Biochemist: This site on the DUF3223 domain-containing protein from Enterobacterales mixes hydrophobic side chains with charged groups and loop backbone. A binder has to cover the former while giving the latter partners to replace water. Our candidate is a nanobody, numbered sequentially rather than by an antibody scheme.

The target: MVYIVADKFYSTKEEIKIEAQRILNKSVMGSKIEGDDYLFLLSLFQNHSEWENKSKGGFSEIITGKASHGTTCFYLKKERNLEDISFIHAIKCLKPKKE

The starting nanobody: QVQLVESGGALVQPGGSLRLSCAASGFTVSRAYMRWYRQAPGKEREWVAAIGGSFARTTYEDSVKGRFTISRDDARNTVYLQMNSLKPEDTAVYYCAALVASGDSGGRYYPARDHWGQGTQVTVSS

Folding the sequences together gives this model.
């Protein structure tokens, strides 16, 4: 049983959480997530149970920013607003694959 | 260099069908957040549908849900929009857009904006 995110194989959800946390921690506040980090997050966030609602209208960037209580989180940058999206919840929603 | 070329726009009667194509070069569509937008005369551009990354999750604007289908052919590096049960209010220029995960730092020559095609005209008229 493995998990697949951005065409890479992970044995555990903890490995995926570590990778998402690494991306969050190294990001400059408010900056655009790019490269393989963007690919990883784009793939991961599509597992979020609210993905359809959170991505409605399209988005142009994945960025980091402060939440209302001061912690750092990811946002989908939309034309007129920022939509927060939880990587913890997205990981919770991941389903394993055989192989 | 990133390019998006839309095709397949035509004049059709109400109730008809069309399939639009967005041929991509300079990046791999399965590594991008691909979308269709449309702009009717005198209106602001509006989002229609999206297909994302490796999971290819699809999402739709409410007025097209059930009538339009976005899909992707990774071997041809092409995204499609199948439009069924077309209505006069679907008349618009349709644009393909890509949010690309480039090793070129995505925004090197496009500061904070997506890559866009030139558009293809769809006209639904009796």
């Amino acid at each position: 049983m493995v998990y697949i995110v951005a065409d890479k194989f992970y044995s555990t959800k903890e490995e995926i959480k570590i990778e998402a946390q690494r991306i969050l921690n190294k990001s400059v506040m408010g900056s655009k997530i790019e490269g393989d980090d963007y690919l990883f997050l784009l793939s991961l966030f599509q597992n979020h149970s609210e993905w359809e609602n959170k991505s409605k209208g399209g988005f142009s960037e994945i960025i980091t920013g402060k939440a209302s209580h001061g912690t750092t989180c990811f946002y989908l940058k939309k034309e007129r607003n920022l939509e927060d999206i939880s990587f913890i919840h997205a990981i919770k929603c991941l389903k394993p694959k055989k192989e | 260099q990133v390019q998006l070329v839309e095709s397949g726009g035509a004049l059709v009667q109400p109730g008809g069908s069309l399939r639009l194509s967005c041929a991509a070069s300079g990046f791999t569509v399965s590594r991008a957040y691909m979308r269709w937008y449309r702009q009717a005369p005198g209106k602001e551009r509006e989002w229609v549908a999206a297909i994302g990354g490796s999971f290819a999750r699809t999402t739709y604007e409410d007025s097209v849900k059930g009538r339009f289908t976005i899909s992707r052919d990774d071997a041809r590096n092409t995204v499609y929009l199948q439009m069924n049960s077309l209505k006069p209010e679907d008349t618009a220029v349709y644009y393909c857009a890509a949010l690309v995960a480039s090793g070129d730092s995505g925004g090197r020559y496009y500061p904070a904006r997506d890559h866009w095609g030139q558009g293809t005209q769809v006209t639904v008229s009796s």

Structural biologist: None of these binders has been made or assayed, so structures and binding effects alike are predictions. Initially, binder Tyr33 in CDR1 rests on target Leu42, Gly58 and Phe59. CDR2 meets the target helix around Gln46, and CDR3 covers target Tyr38 and Leu39.

Biochemist: What does P111G do to affinity?

Structural biologist: It raises predicted affinity greatly, and this variant becomes the working design. Pro111 in CDR3 has no lasting target contact, whereas Gly111 forms a backbone hydrogen bond with the backbone of target Gly35. Binder Tyr109 also gains hydrogen bonds to target Asp36 and packing against Leu39. Glycine's flexibility and amide hydrogen, which proline lacks, probably let the loop settle.

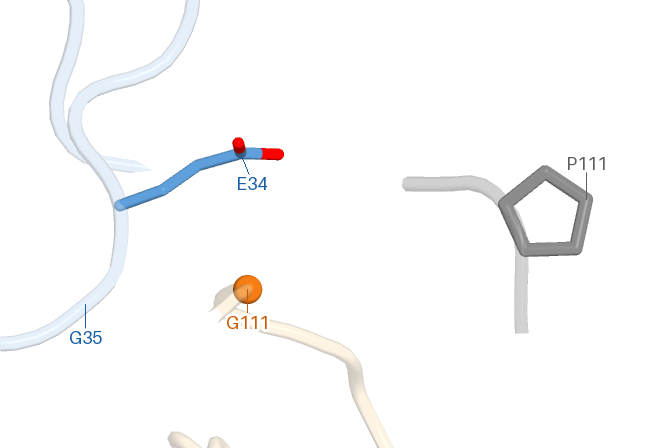
P111G beside target Glu34 and Gly35, with the old binder laid onto the new pose, the old side chain gray, the new residue orange and the target blue. In every panel, a dashed line is a polar contact in that particular model; only those that persist from model to model count as bonds in the text.

Biochemist: Does L99T compromise recognition of the target?

Structural biologist: Yes, predicted recognition suffers badly. Leu99 in CDR3 lies against target Tyr38, Phe59 and Ser60. Threonine hydrogen-bonds to the Ser60 backbone but gives up Phe59 and a backbone hydrogen bond to Tyr38. The new polar contact apparently cannot replace leucine's fit on this aromatic patch.

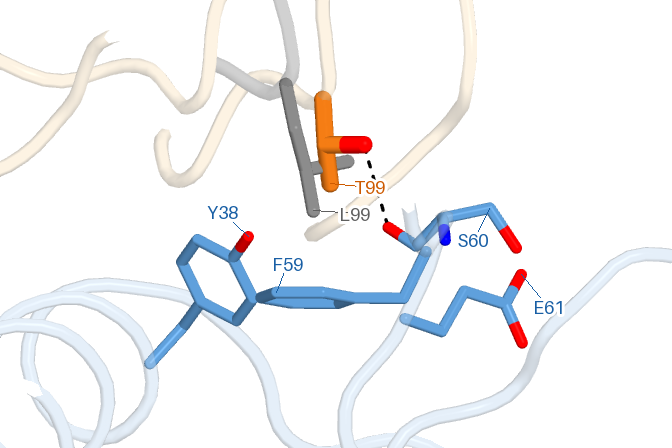
L99T with target Tyr38, Phe59, Ser60 and Glu61.

Biochemist: Where does R57S land relative to the working design?

Structural biologist: Far below it in the predictions. Arg57 in CDR2 hydrogen-bonds with target Gln46 and lies against it and Trp51. The serine variant cannot be placed reliably on the target, plausibly because serine is too short to cover that surface.

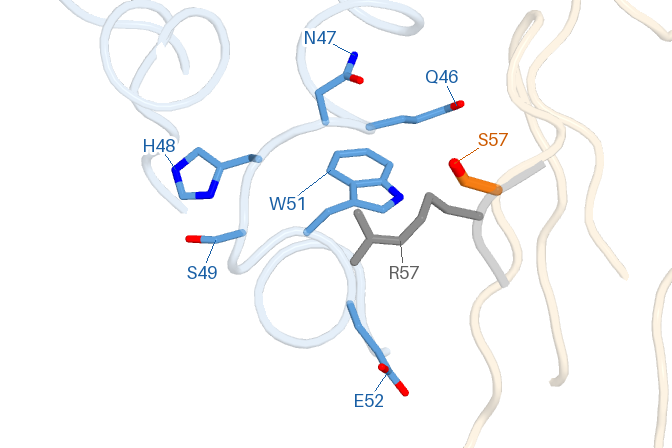
R57S near target Gln46, His48 and Trp51.

Biochemist: Is Y109H a favourable substitution?

Structural biologist: No, it is predicted to be strongly unfavourable. Binder Tyr109 covers target Gly35, Asp36 and Leu39. Histidine holds no stable contact, and binder Gly111 loses its hydrogen bond too, suggesting that the larger ring steadies this stretch of CDR3.

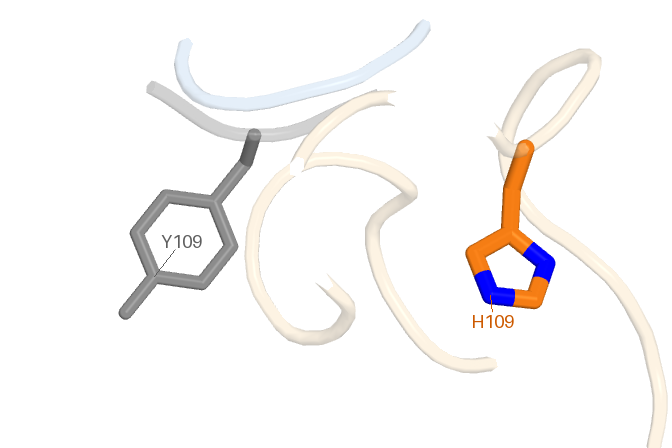
Y109H, with the old binder laid onto the new pose and no target residue drawn.

Biochemist: Would G52N bind less well than the working design?

Structural biologist: Yes, it is expected to bind much less well. Gly52 in CDR2 only grazes target Gln46, and asparagine leaves the binding mode uncertain. There may be no room for a side chain, though the contacts alone don't show that.

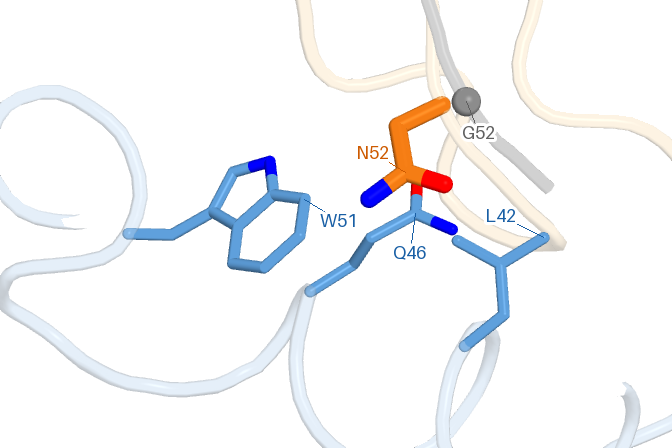
G52N laid onto the earlier pose, near target Leu42, Gln46 and Trp51.

Biochemist: Does S54L leave binding intact?

Structural biologist: Yes, predicted binding is essentially untouched, and the working design keeps serine. Ser54 in CDR2 skims target Asp7 and Ser43; leucine skims Ile4 and Asp7. It adds no firm packing, and neighbouring binder Phe55 loses its contacts with target Ser43, Gln46 and Asn47, at no evident net cost.

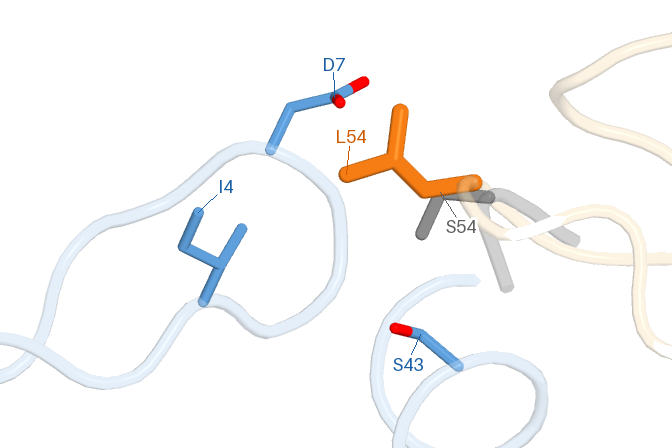
S54L with target Ile4, Asp7 and Ser43.

Biochemist: What happens to affinity with L99W?

Structural biologist: Computed affinity drops sharply. Tryptophan reaches target Lys32 and Glu61 but, like threonine, loses Phe59 and the hydrogen bond to Tyr38. Binder Tyr33 and Phe55 also shed contacts, although others appear. With both a smaller and a larger residue doing poorly, leucine's shape seems to matter.

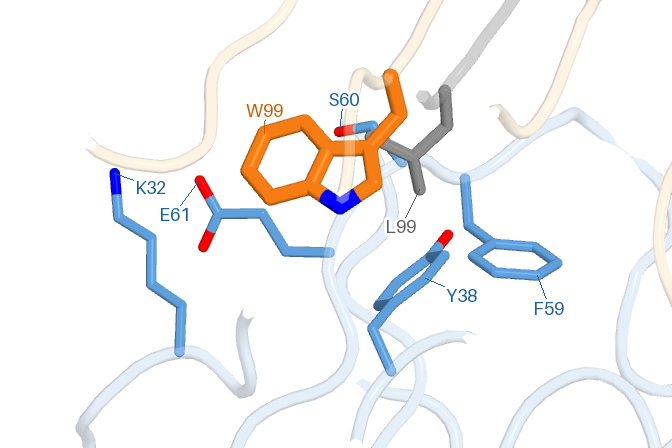
L99W among target Lys32, Tyr38, Phe59, Ser60 and Glu61.

Biochemist: Does R108Y compromise recognition?

Structural biologist: Yes, severely in the model. Arg108 in CDR3 makes only glancing contact with target Asp36, yet tyrosine yields no dependable complex. Losing a positive charge near that carboxylate is one possible cause.

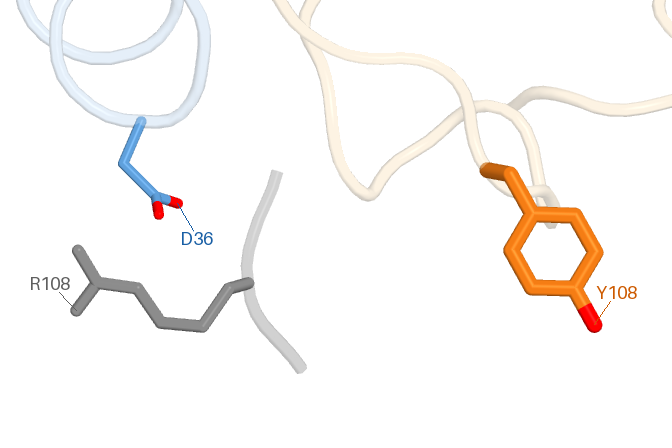
R108Y laid onto the earlier pose, beside target Asp36.

Biochemist: And where does R108L land against the working design?

Structural biologist: Far below it in predicted binding, again without a trustworthy placement. Neither an aromatic nor an aliphatic residue replaces binder Arg108, which fits a role for its charge near target Asp36.

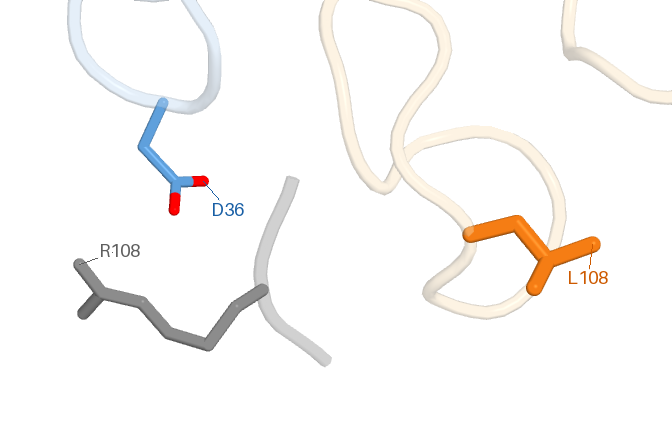
R108L laid onto the earlier pose, beside target Asp36.

Biochemist: Is R35W favourable for binding?

Structural biologist: No, the prediction is very unfavourable. Binder Arg35 hydrogen-bonds to the backbone of target Phe59. With tryptophan the docking is uncertain; a bulky, rigid ring presumably cannot reach that backbone as the slender arginine does.

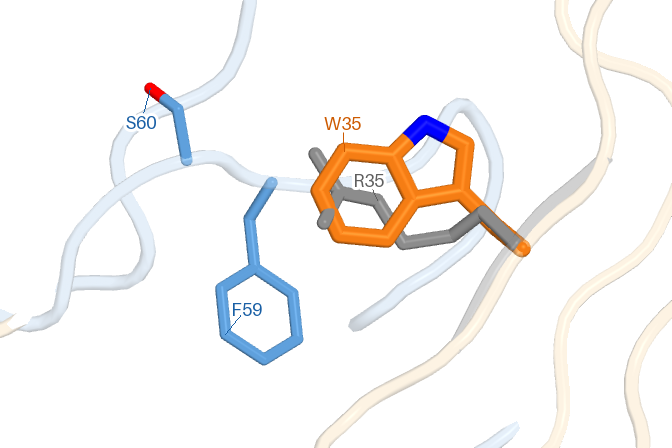
R35W laid onto the earlier pose, near target Phe59 and Ser60.

Biochemist: Would the A112Y variant bind less well?

Structural biologist: Yes, far less well by prediction. Ala112 in CDR3 sits against target Glu34 and Tyr38, with its backbone hydrogen-bonded to Lys32. Tyrosine gives no convincing arrangement, probably because it is too large for so close an approach.

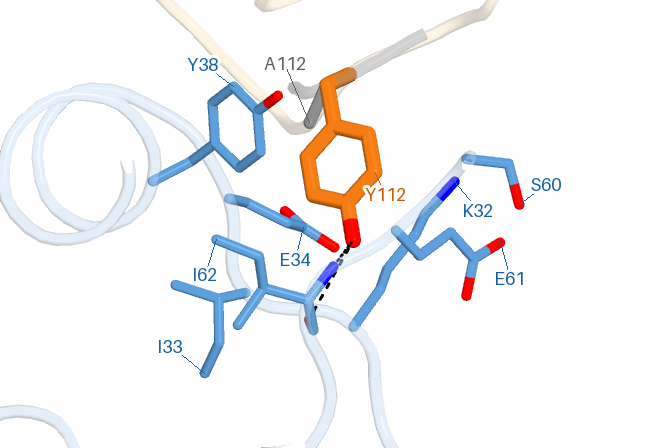
A112Y near target Lys32, Glu34 and Tyr38.

Biochemist: Does binding survive R57K?

Structural biologist: Yes, modelled binding is about the same, though arginine stays in the working design. Lysine keeps the packing on target Gln46 and Trp51 and the hydrogen bond from its own backbone, losing only the side-chain bond to the Gln46 backbone. Taken with serine, this suggests that a long, positive side chain matters more than that bond.

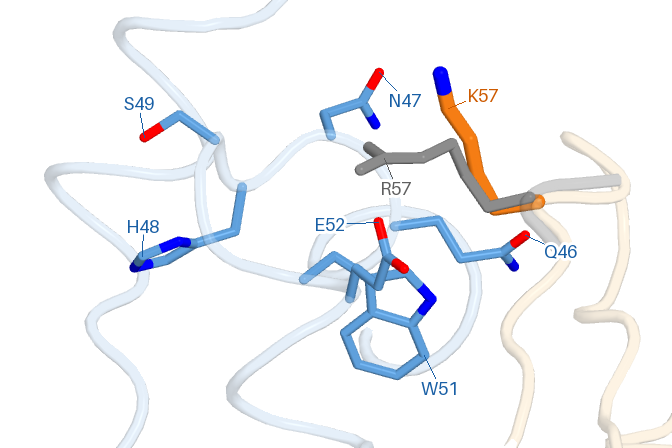
R57K near target Gln46, His48 and Trp51.

Biochemist: How does Y33I affect affinity?

Structural biologist: It reduces predicted affinity greatly. Binder Tyr33 spans target Leu42, Gly58 and Phe59, and the isoleucine variant has no well-defined position on the target. Hydrophobicity alone appears insufficient without the ring's reach and flat face.

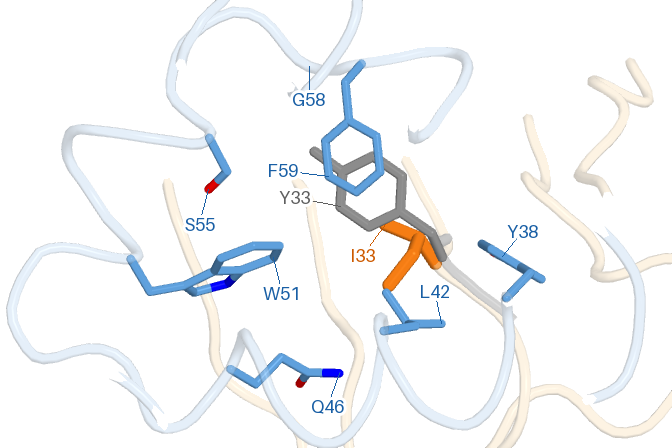
Y33I laid onto the earlier pose, near target Leu42, Gly58 and Phe59.

Biochemist: Is recognition compromised by G111D?

Structural biologist: Yes, it is predicted to suffer heavily. Binder Gly111 pairs with the backbone of target Gly35, while aspartate gives no reliable complex. Its side chain could restrict the loop or repel target Glu34, so simply removing proline seems not to be enough.

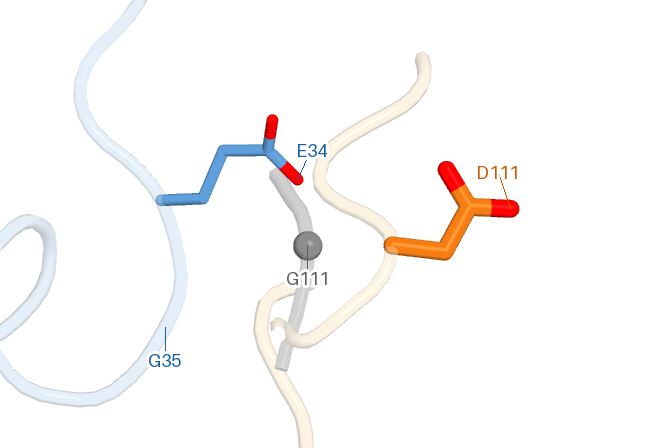
G111D beside target Glu34 and Gly35.

Biochemist: Where does Y109N stand relative to the working design?

Structural biologist: Its computed binding is far lower. Asparagine touches target Glu34 instead of Gly35, Asp36 and Leu39. Binder Gly111 loses its hydrogen bond, and binder Arg113 comes near the like charge of target Lys32. As with histidine, the loop appears to need tyrosine's packing.

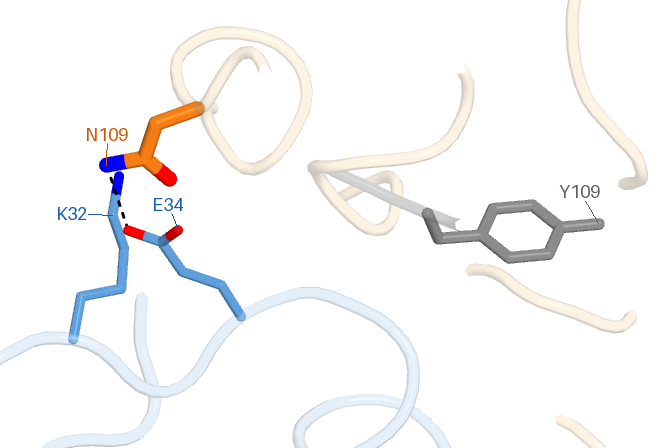
Y109N near target Lys32 and Glu34, with the old binder laid onto the new pose.

Biochemist: Is S54F a favourable change?

Structural biologist: Yes, it is predicted to be favourable, and it joins P111G in the working design. Where serine only brushes the surface, binder Phe54 packs against target Ala6, Asp7, Leu39 and Ser43. The broad ring seems to bridge the target's loop and helix in a way leucine does not.

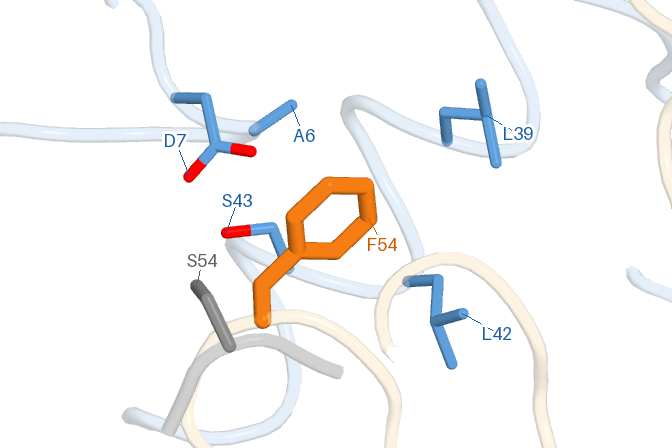
S54F with target Ala6, Asp7, Leu39, Leu42 and Ser43.

Biochemist: Would A101G bind less well than this working design?

Structural biologist: Yes, expected binding is much weaker. Ala101 in CDR3 nestles against target Gly35, Tyr38 and Leu39, and the glycine variant cannot be docked with confidence. Removing the methyl may leave a gap or loosen the loop.

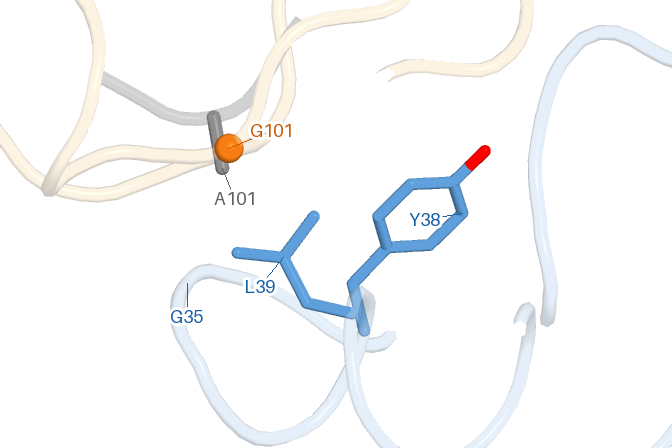
A101G with target Gly35, Tyr38 and Leu39.

Biochemist: With binder Phe54 present, does A112Y leave binding intact?

Structural biologist: No, it again greatly impairs predicted binding. Tyrosine keeps none of alanine's contacts with target Lys32, Glu34 and Tyr38. The nanobody shifts, its Arg31 leaving target Leu39 and its Tyr109 losing some contacts with target Asp36. Better CDR2 packing apparently cannot offset the bulk.

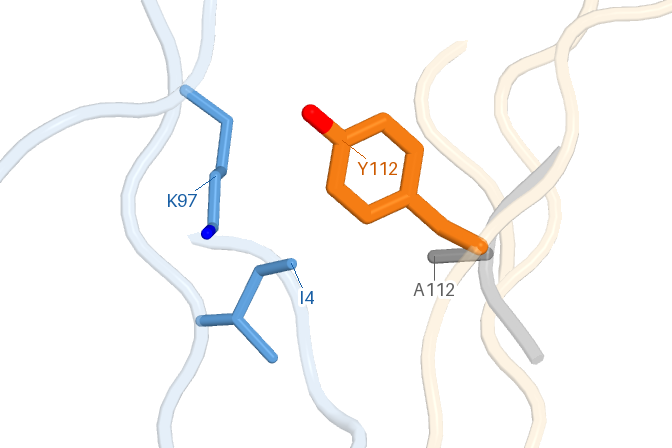
A112Y near target Ile4 and Lys97, with the old binder laid onto the new pose.

Biochemist: Which design comes out best overall?

Structural biologist: The S54F/P111G variant, predicted to bind far better than the start: QVQLVESGGALVQPGGSLRLSCAASGFTVSRAYMRWYRQAPGKEREWVAAIGGFFARTTYEDSVKGRFTISRDDARNTVYLQMNSLKPEDTAVYYCAALVASGDSGGRYYGARDHWGQGTQVTVSS

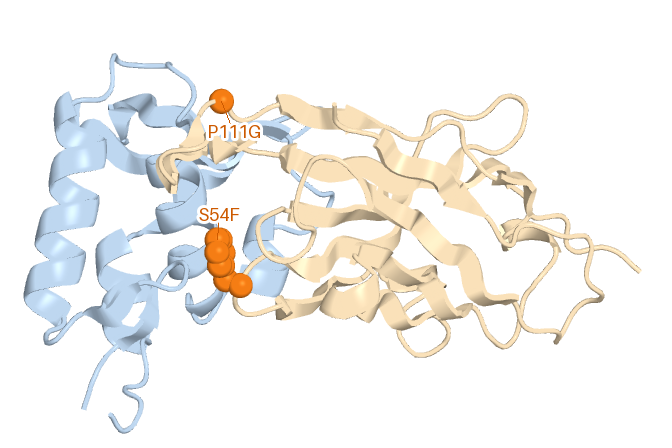
The whole complex, with the target pale blue, the binder pale orange and the S54F/P111G positions as orange spheres.

Biochemist: So what does this target want from a binder?

Structural biologist: The predictions favour close-fitting side chains over target Tyr38, Leu39, Leu42 and Phe59: aromatic rings at binder positions 33, 54 and 109, leucine at 99 and alanine at 101. Along the target loop from Lys32 to Gly35, they favour small residues whose backbones can hydrogen-bond, namely binder Gly111 and Ala112.

Around that core, binder position 57 takes arginine or lysine, and binder Arg35 reaches the target backbone. In the best design, binder Arg108 forms a salt bridge with target Asp36. Framework Glu44, Asp62 and Lys65 pair with target Arg80, Lys56 and Glu52, though no variant probes their worth.

On the binder, the predictions argue against enlarging 52, 111 or 112, shortening 33, 57, 101 or 109, resizing Leu99 in either direction, and removing the positive charge at 35 or 108.